Met31 offers a long, flexible, oily side chain from a helix of the target, a RICIN domain-containing protein from Parahaliea. The structures and binding effects described here are all inferred by computation, not observed.

The target sequence: MKYRFLIPGLLALCTAGAYAIDLNTDALKKMQEEGHKIVEDEGKFRTFALPNGQCMQAAGDPSKAGVNVVMRKCEGGANNQKWQINGQHHLQSHGAMCVAVGGQAQKPGSNVVLKACGGSKDQKWSLDGQGRLKNGFDHCLQANNGNVVTATCSNSPQQKFG

The starting design, an 84-residue minibinder: MSREFVEKIVEILRRAVRGEFSSSREIVLALSRIREESEDEDEREVADVLIWFFENPPGPYNSPRVKRFLRRFARYVLGEELSQ

Co-folded model of the target and the binder:
Amino acid sequence: MKYRFLIPGLLALCTAGAYAIDLNTDALKKMQEEGHKIVEDEGKFRTFALPNGQCMQAAGDPSKAGVNVVMRKCEGGANNQKWQINGQHHLQSHGAMCVAVGGQAQKPGSNVVLKACGGSKDQKWSLDGQGRLKNGFDHCLQANNGNVVTATCSNSPQQKFG
Amino acid sequence: MSREFVEKIVEILRRAVRGEFSSSREIVLALSRIREESEDEDEREVADVLIWFFENPPGPYNSPRVKRFLRRFARYVLGEELSQ
Repeated sequence: MKYRFLIPGLLALCTAGAYAIDLNTDALKKMQEEGHKIVEDEGKFRTFALPNGQCMQAAGDPSKAGVNVVMRKCEGGANNQKWQINGQHHLQSHGAMCVAVGGQAQKPGSNVVLKACGGSKDQKWSLDGQGRLKNGFDHCLQANNGNVVTATCSNSPQQKFG
Repeated sequence: MSREFVEKIVEILRRAVRGEFSSSREIVLALSRIREESEDEDEREVADVLIWFFENPPGPYNSPRVKRFLRRFARYVLGEELSQ
């Protein structure tokens, strides 16, 4: 009588045990917290639409300085149409650039562009009770023929972003 | 966690970084299949963290910020590097 007990399952058990990877639960929790922060931060972005149905838009990559600010047809989910007013009163693009005056900030009628965020009054924005985006020089954003400029604040529907 | 599980998750994250899914929902479905096949509680917990993230779409699933997050997730949780 020759019983050969070659058990292939014994080899499989040895190989299965060699592949166990321990979960770092601290790392998982920290990455979960980072993911929650990303989702929360995205929820702070909104569109700014005029009554005519056009949306404020970065005219290029919203992460780049020098990009113009324009009015275009509203497009759901478009990152270049997503903005927030943060705790420092910056009007930030989705790319973390700031709406700033491209010319003489003390003079209404100047173009606005994206710049690196800073402390100057032309980069301090708030939405007022009439739905206007007003800066630290008390100028309002206004749509002029598909472009966005500063203007003396008025009741024009071309200043009604709220 | 098994090496097989880690390799499956890493492949999903690589495809996500490359923008190879048509939507965040497709990523959720792919992760959910891997989760359903797993009997390991640690594997299911890892999958659940990622599923929740892609179910709560943080904008485009392949934005620069999301890509950095996915690369960090692979490195620190899975012990793997995603290609650039």

The binder's Phe69, Arg72, Phe73 and Val77 gather around Met31. Its third helix runs along the target's Leu28, Gly35 and Val39, and its N-terminus meets the target's Ile21.

## Round 1: Position 57

What does Pro57→Tyr do to a binder loop residue that has no steady hold on the target?

Prediction: Affinity rises, and Tyr57 is carried forward. It lies against the target's Ile38, Glu42 and Gly43 and hydrogen bonds to Glu42, which also gains a salt bridge from the binder's Arg65. Tyrosine probably suits this mixed patch by offering both a ring and a hydroxyl.

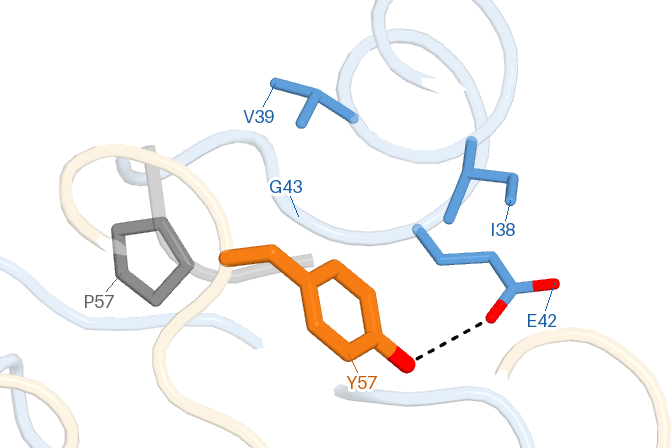
Pro57→Tyr beside the target's Ile38, Val39, Glu42 and Gly43, with the old side chain gray, the new one orange and target residues blue. Only one of the repeated predictions is pictured each time, with dashes for its possible hydrogen bonds; the text goes by what most predictions agree on, which may be fewer bonds.

## Round 2: Positions 53 and 72

The binder's Phe53 covers the target's Gly35, Ile38 and Val39, while Arg72 touches Met31 and pairs with Glu34. What follows from Phe53→His with Arg72→Lys?

Prediction: The pair is deleterious and is dropped. Lys72 keeps arginine's contacts, but His53 only grazes its patch, and both bonds to the target's Glu42 disappear. Looser packing in this model may be responsible.

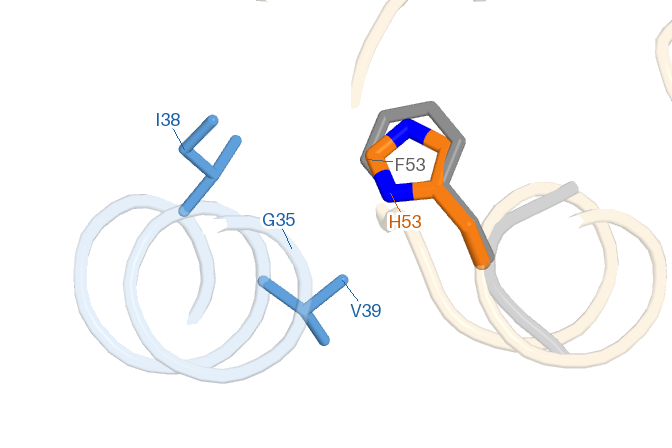
Phe53→His near the target's Gly35, Ile38 and Val39.

## Round 3: Positions 60 and 76

What about Pro60→Ser with Tyr76→Met? The proline brushes the target's Asn86, and the tyrosine skims its Asn24 and Ala27.

Prediction: This should be a weaker binder, so neither change stays. Met76 settles against the target's Met31, but Ser60 finds no steady partner, and the binder's Arg65 loses Glu42. A floppier loop could contribute, though either change may be the cause.

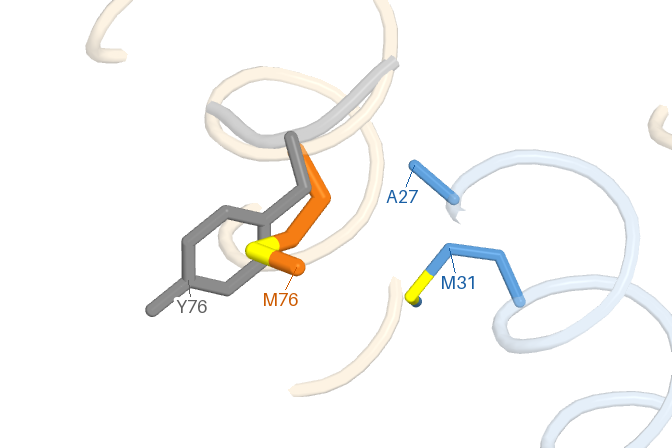
Tyr76→Met near the target's Ala27 and Met31.

## Round 4: Position 76

How does Tyr76→Asn fare, given the ring's faint contact with the target's Asn24 and Ala27?

Prediction: The change is neutral and is not kept. Asn76 lightly touches the same residues plus Met31, suggesting that the ring adds little.

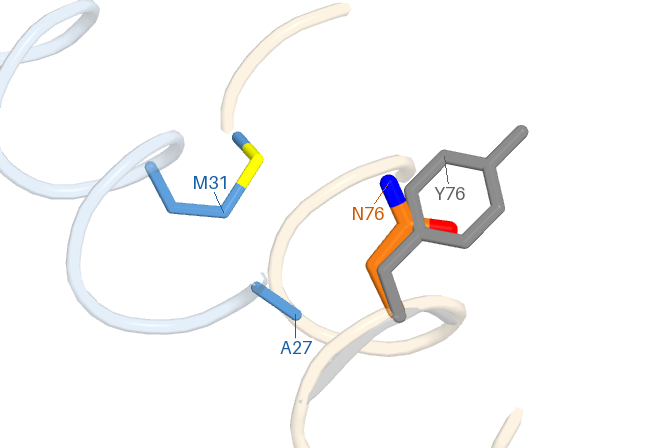
Tyr76→Asn near the target's Ala27 and Met31.

## Round 5: Positions 45 and 60

The binder's Glu45 rests on the target's Leu28, and Pro60 just reaches Asn86. Do Glu45→Ala and Pro60→Glu matter?

Prediction: Affinity holds about level, and both are set aside. Ala45 scarcely meets Leu28, and Glu60 skims the target's Gly77 and Lys82. Both bonds to the target's Glu42 vanish too, so they appear dispensable.

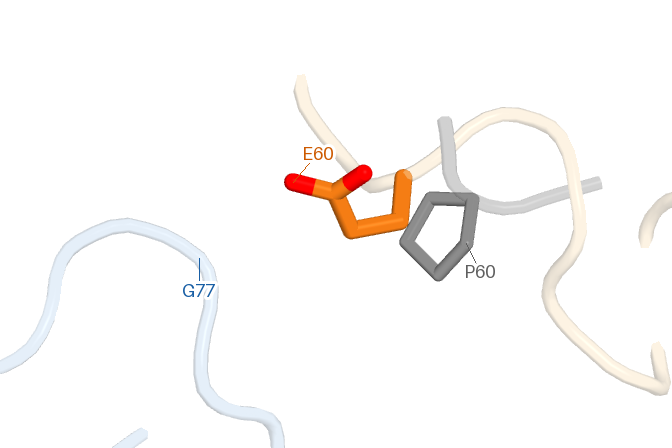
Pro60→Glu near the target's Gly77.

## Round 6: Position 72

What does Arg72→Lys do alone, where arginine contacts the target's Met31 and Glu34?

Prediction: The swap is neutral, and arginine stays. Lysine likewise supplies a carbon chain for Met31 and a positive tip for Glu34. That points toward His53, or the combination, as the cause in round 2.

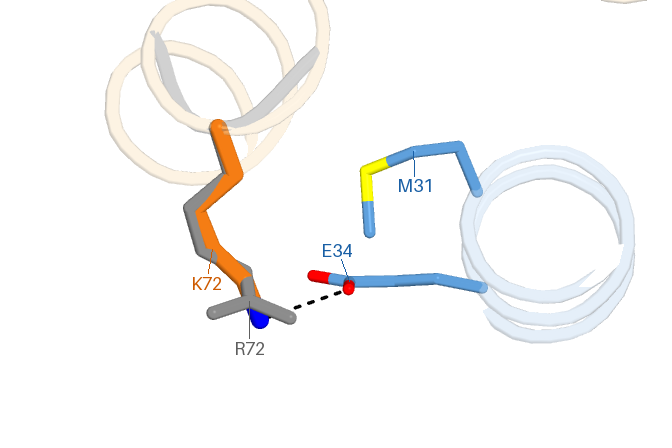
Arg72→Lys beside the target's Met31 and Glu34.

## Round 7: Positions 37 and 69

The binder's Glu37 has no lasting target contact, whereas Phe69 spans the target's Met31, Glu34, Gly35 and Ile38. What comes of Glu37→Arg with Phe69→Trp?

Prediction: Little difference in affinity is expected, and neither is retained. Arg37 stays out of the interface. Trp69 covers the same patch and hydrogen bonds to the backbone of Met31, so either ring seems to fit.

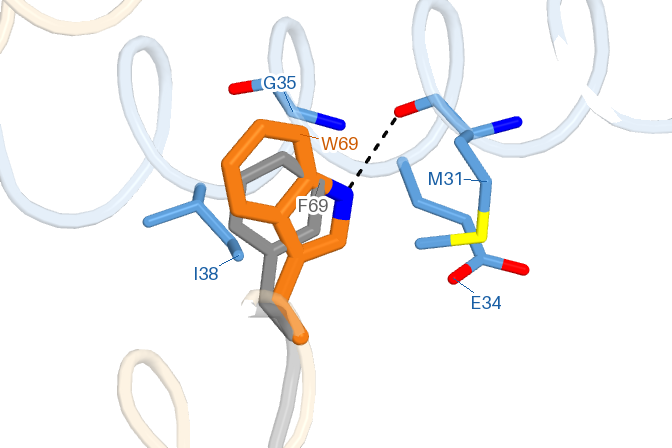
Phe69→Trp against the target's Met31, Glu34, Gly35 and Ile38.

## Round 8: Position 53

How does Phe53→Leu affect the ring's patch on the target, Gly35, Ile38 and Val39?

Prediction: Affinity falls, so phenylalanine remains. Leu53 packs only against Gly35, and both bonds to the target's Glu42 are lost. Glycine leaves a shallow hollow on a helix, which a branched side chain may cover less well than a snugly seated ring.

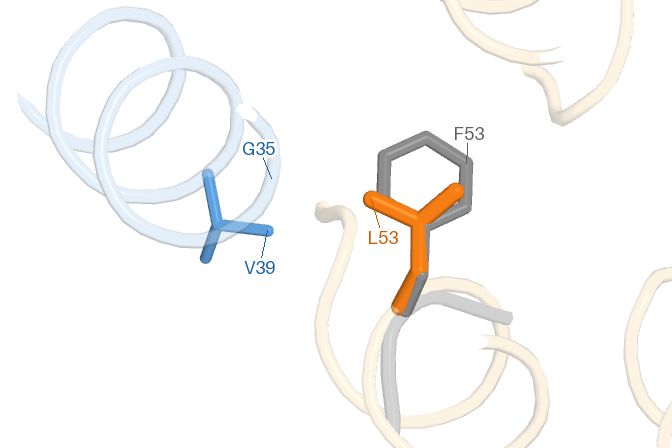
Phe53→Leu near the target's Gly35 and Val39.

## Round 9: Position 36

Does Glu36→Ala register, at a spot on the binder's second helix with no steady target contact?

Prediction: It is neutral and is left behind. Alanine makes no lasting contact either, which likely explains the indifference.

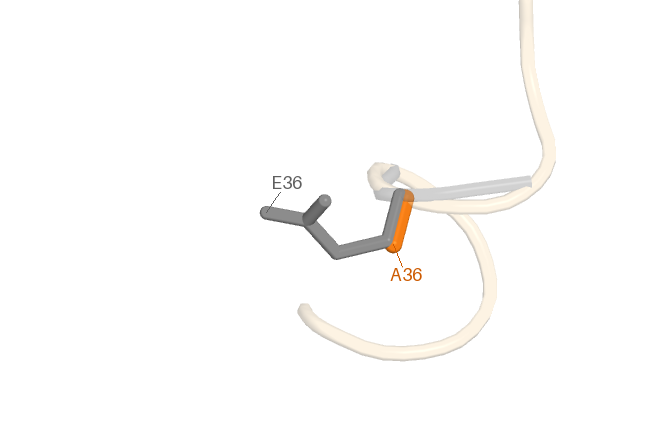
Glu36→Ala, with no target residue close enough to draw.

## Round 10: Position 65

The binder's Arg65 leans on the target's Ile38 and forms salt bridges with its Asp41 and Glu42. What happens with Arg65→Val?

Prediction: The change is expected to reduce affinity and is discarded. Val65 still meets Ile38, but both salt bridges go and the binder shifts. This acidic end of the helix probably prefers a long, positive partner.

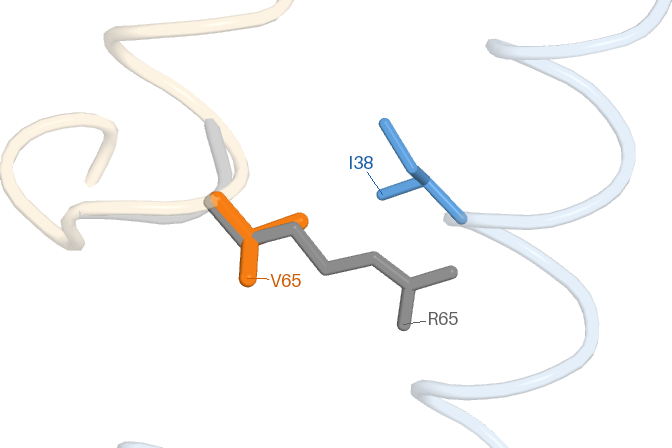
Arg65→Val beside the target's Ile38.

## Round 11: Positions 64 and 69

What if Phe69→Trp, over the target's Met31, Glu34, Gly35 and Ile38, comes with Pro64→Ser, where proline has no stable target contact?

Prediction: The result is about level with the best design so far, which stands. Trp69 repeats its backbone hydrogen bond, Ser64 finds no partner, and a shift brings the binder's Pro60 onto the target's His94. The added contacts seem to buy little.

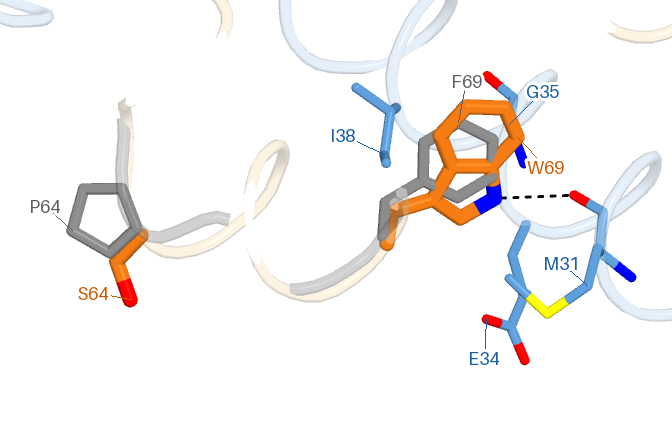
Phe69→Trp with Pro64→Ser, shown with the target's Met31, Glu34, Gly35 and Ile38.

## Round 12: Positions 41 and 72

The binder's Glu41 sits outside the interface, and Arg72 engages the target's Met31 and Glu34. How do Glu41→Pro and Arg72→Lys combine?

Prediction: Affinity is essentially unchanged, and neither is adopted. The binder shifts, but Lys72 keeps both partners. Pro41 has no steady target contact and may be tolerated because it lies near the start of its helix.

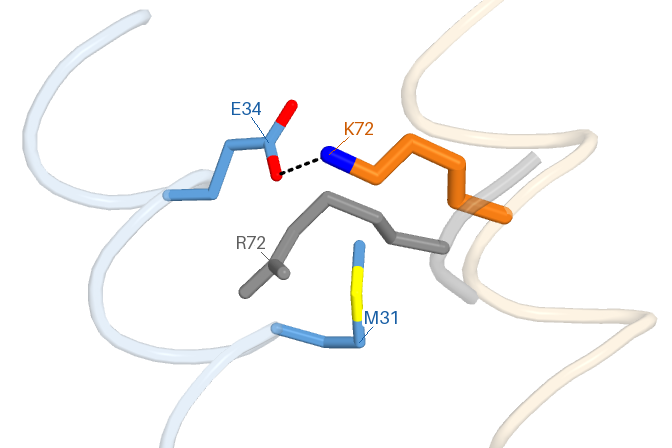
Arg72→Lys with the target's Met31 and Glu34.

## Round 13: Positions 53 and 66

What does Phe53→His do alongside Val66→Ala? The phenylalanine covers the target's Gly35, Ile38 and Val39, and the valine barely reaches Ile38.

Prediction: This is expected to be a much stronger binder, and both changes are carried forward. His53 now packs against all three residues and hydrogen bonds to the backbone of Gly35, while Ala66 still only grazes Ile38. The binder's Pro60 and Asn62 engage the target's Gly77, although Tyr57 loses Ile38 and its hydrogen bond to Glu42.

Given round 2, histidine seems to depend on its surroundings. The smaller Ala66 may let the ring and loop settle, but neither change is tested alone.

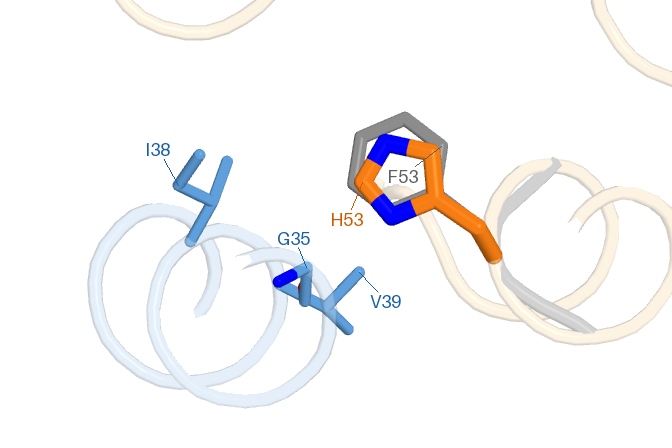
Phe53→His against the target's Gly35, Ile38 and Val39.

## Round 14: Positions 53 and 77

The binder's His53 hydrogen bonds to the target's Gly35 and touches Ile38 and Val39, while its Val77 sits on Leu28 and Met31. What about His53→Tyr with Val77→Glu?

Prediction: Affinity falls sharply, and both are dropped. Tyr53 loses Ile38 and the hydrogen bond, and the binder's Asn62 releases the target's Gly77, Asn79 and Lys82. Glu77 hydrogen bonds to the backbone of Leu28 but puts a charge on an oily patch. Either change could be costly.

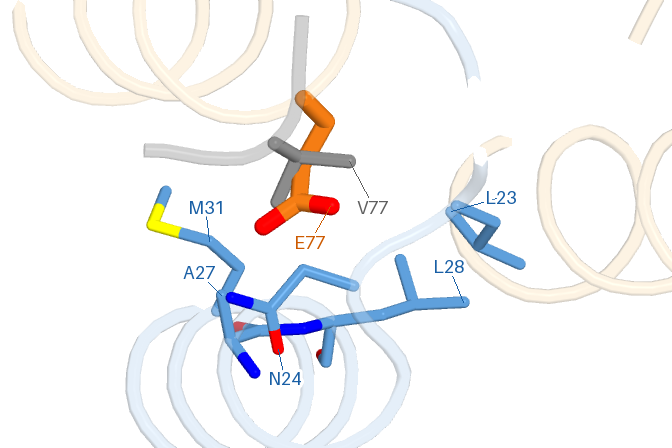
Val77→Glu among the target's Leu23, Asn24, Ala27, Leu28 and Met31.

## Round 15: Positions 56 and 60

The binder's Asn56 skims the target's Val39, and Pro60 rests on the target's Gly77. What follows from Asn56→Ser with Pro60→Ala?

Prediction: The pair is strongly deleterious and is not kept. Ser56 packs against Val39, but Ala60 loses contact, and the hydrogen bonds from His53 to Gly35 and Asn62 to Gly77 disappear. Proline may brace this loop arrangement, though the two effects cannot be separated.

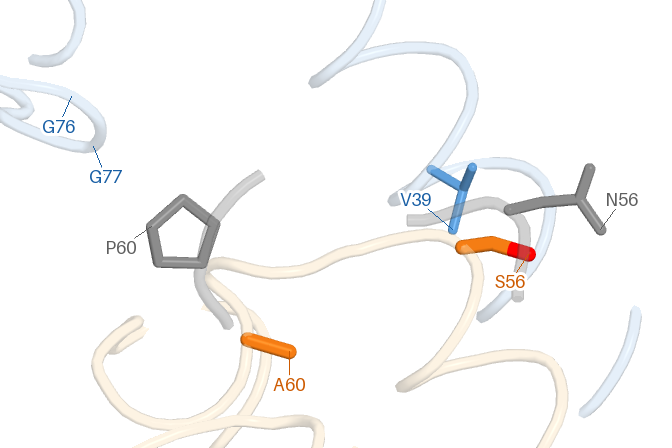
Asn56→Ser and Pro60→Ala near the target's Val39, Gly76 and Gly77.

## What the target wants

The best design overall comes from round 13, carrying Pro57→Tyr, Phe53→His and Val66→Ala. It is predicted to bind far more strongly than the starting design.

Its sequence: MSREFVEKIVEILRRAVRGEFSSSREIVLALSRIREESEDEDEREVADVLIWHFENYPGPYNSPRAKRFLRRFARYVLGEELSQ

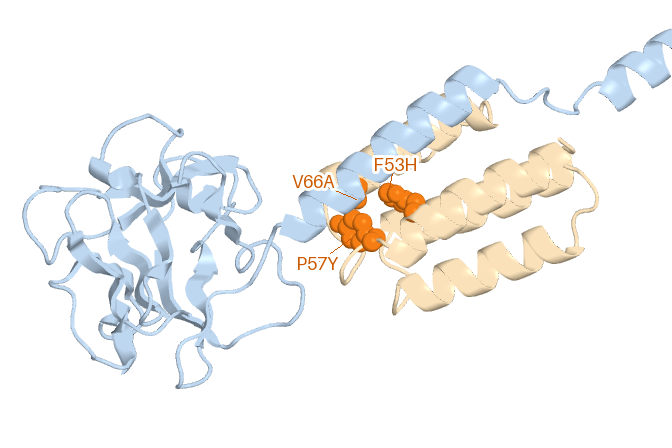
The final complex, with the target pale blue, the binder pale orange and the changed side chains as orange spheres.

The predictions favor oily binder residues over the target's Leu28 and Met31, as modelled for Val46, Val49, Phe73 and Val77, and either phenylalanine or tryptophan at binder position 69. Over the target's Gly35, they favor a well-seated ring at 53, best of all histidine paired with Ala66. The target's acids suit positive partners: Arg65 for Asp41, and arginine or lysine at 72 for Glu34. In the binder's loop, the preferred arrangement has Tyr57 beside the target's Val39 and Glu42, with Pro60 and Asn62 reaching its Gly77.

The predictions argue against leucine at binder position 53 and valine at 65. The pairs Tyr53 with Glu77, Ser56 with Ala60, Ser60 with Met76, and His53 with Lys72 while Val66 remains are also best avoided.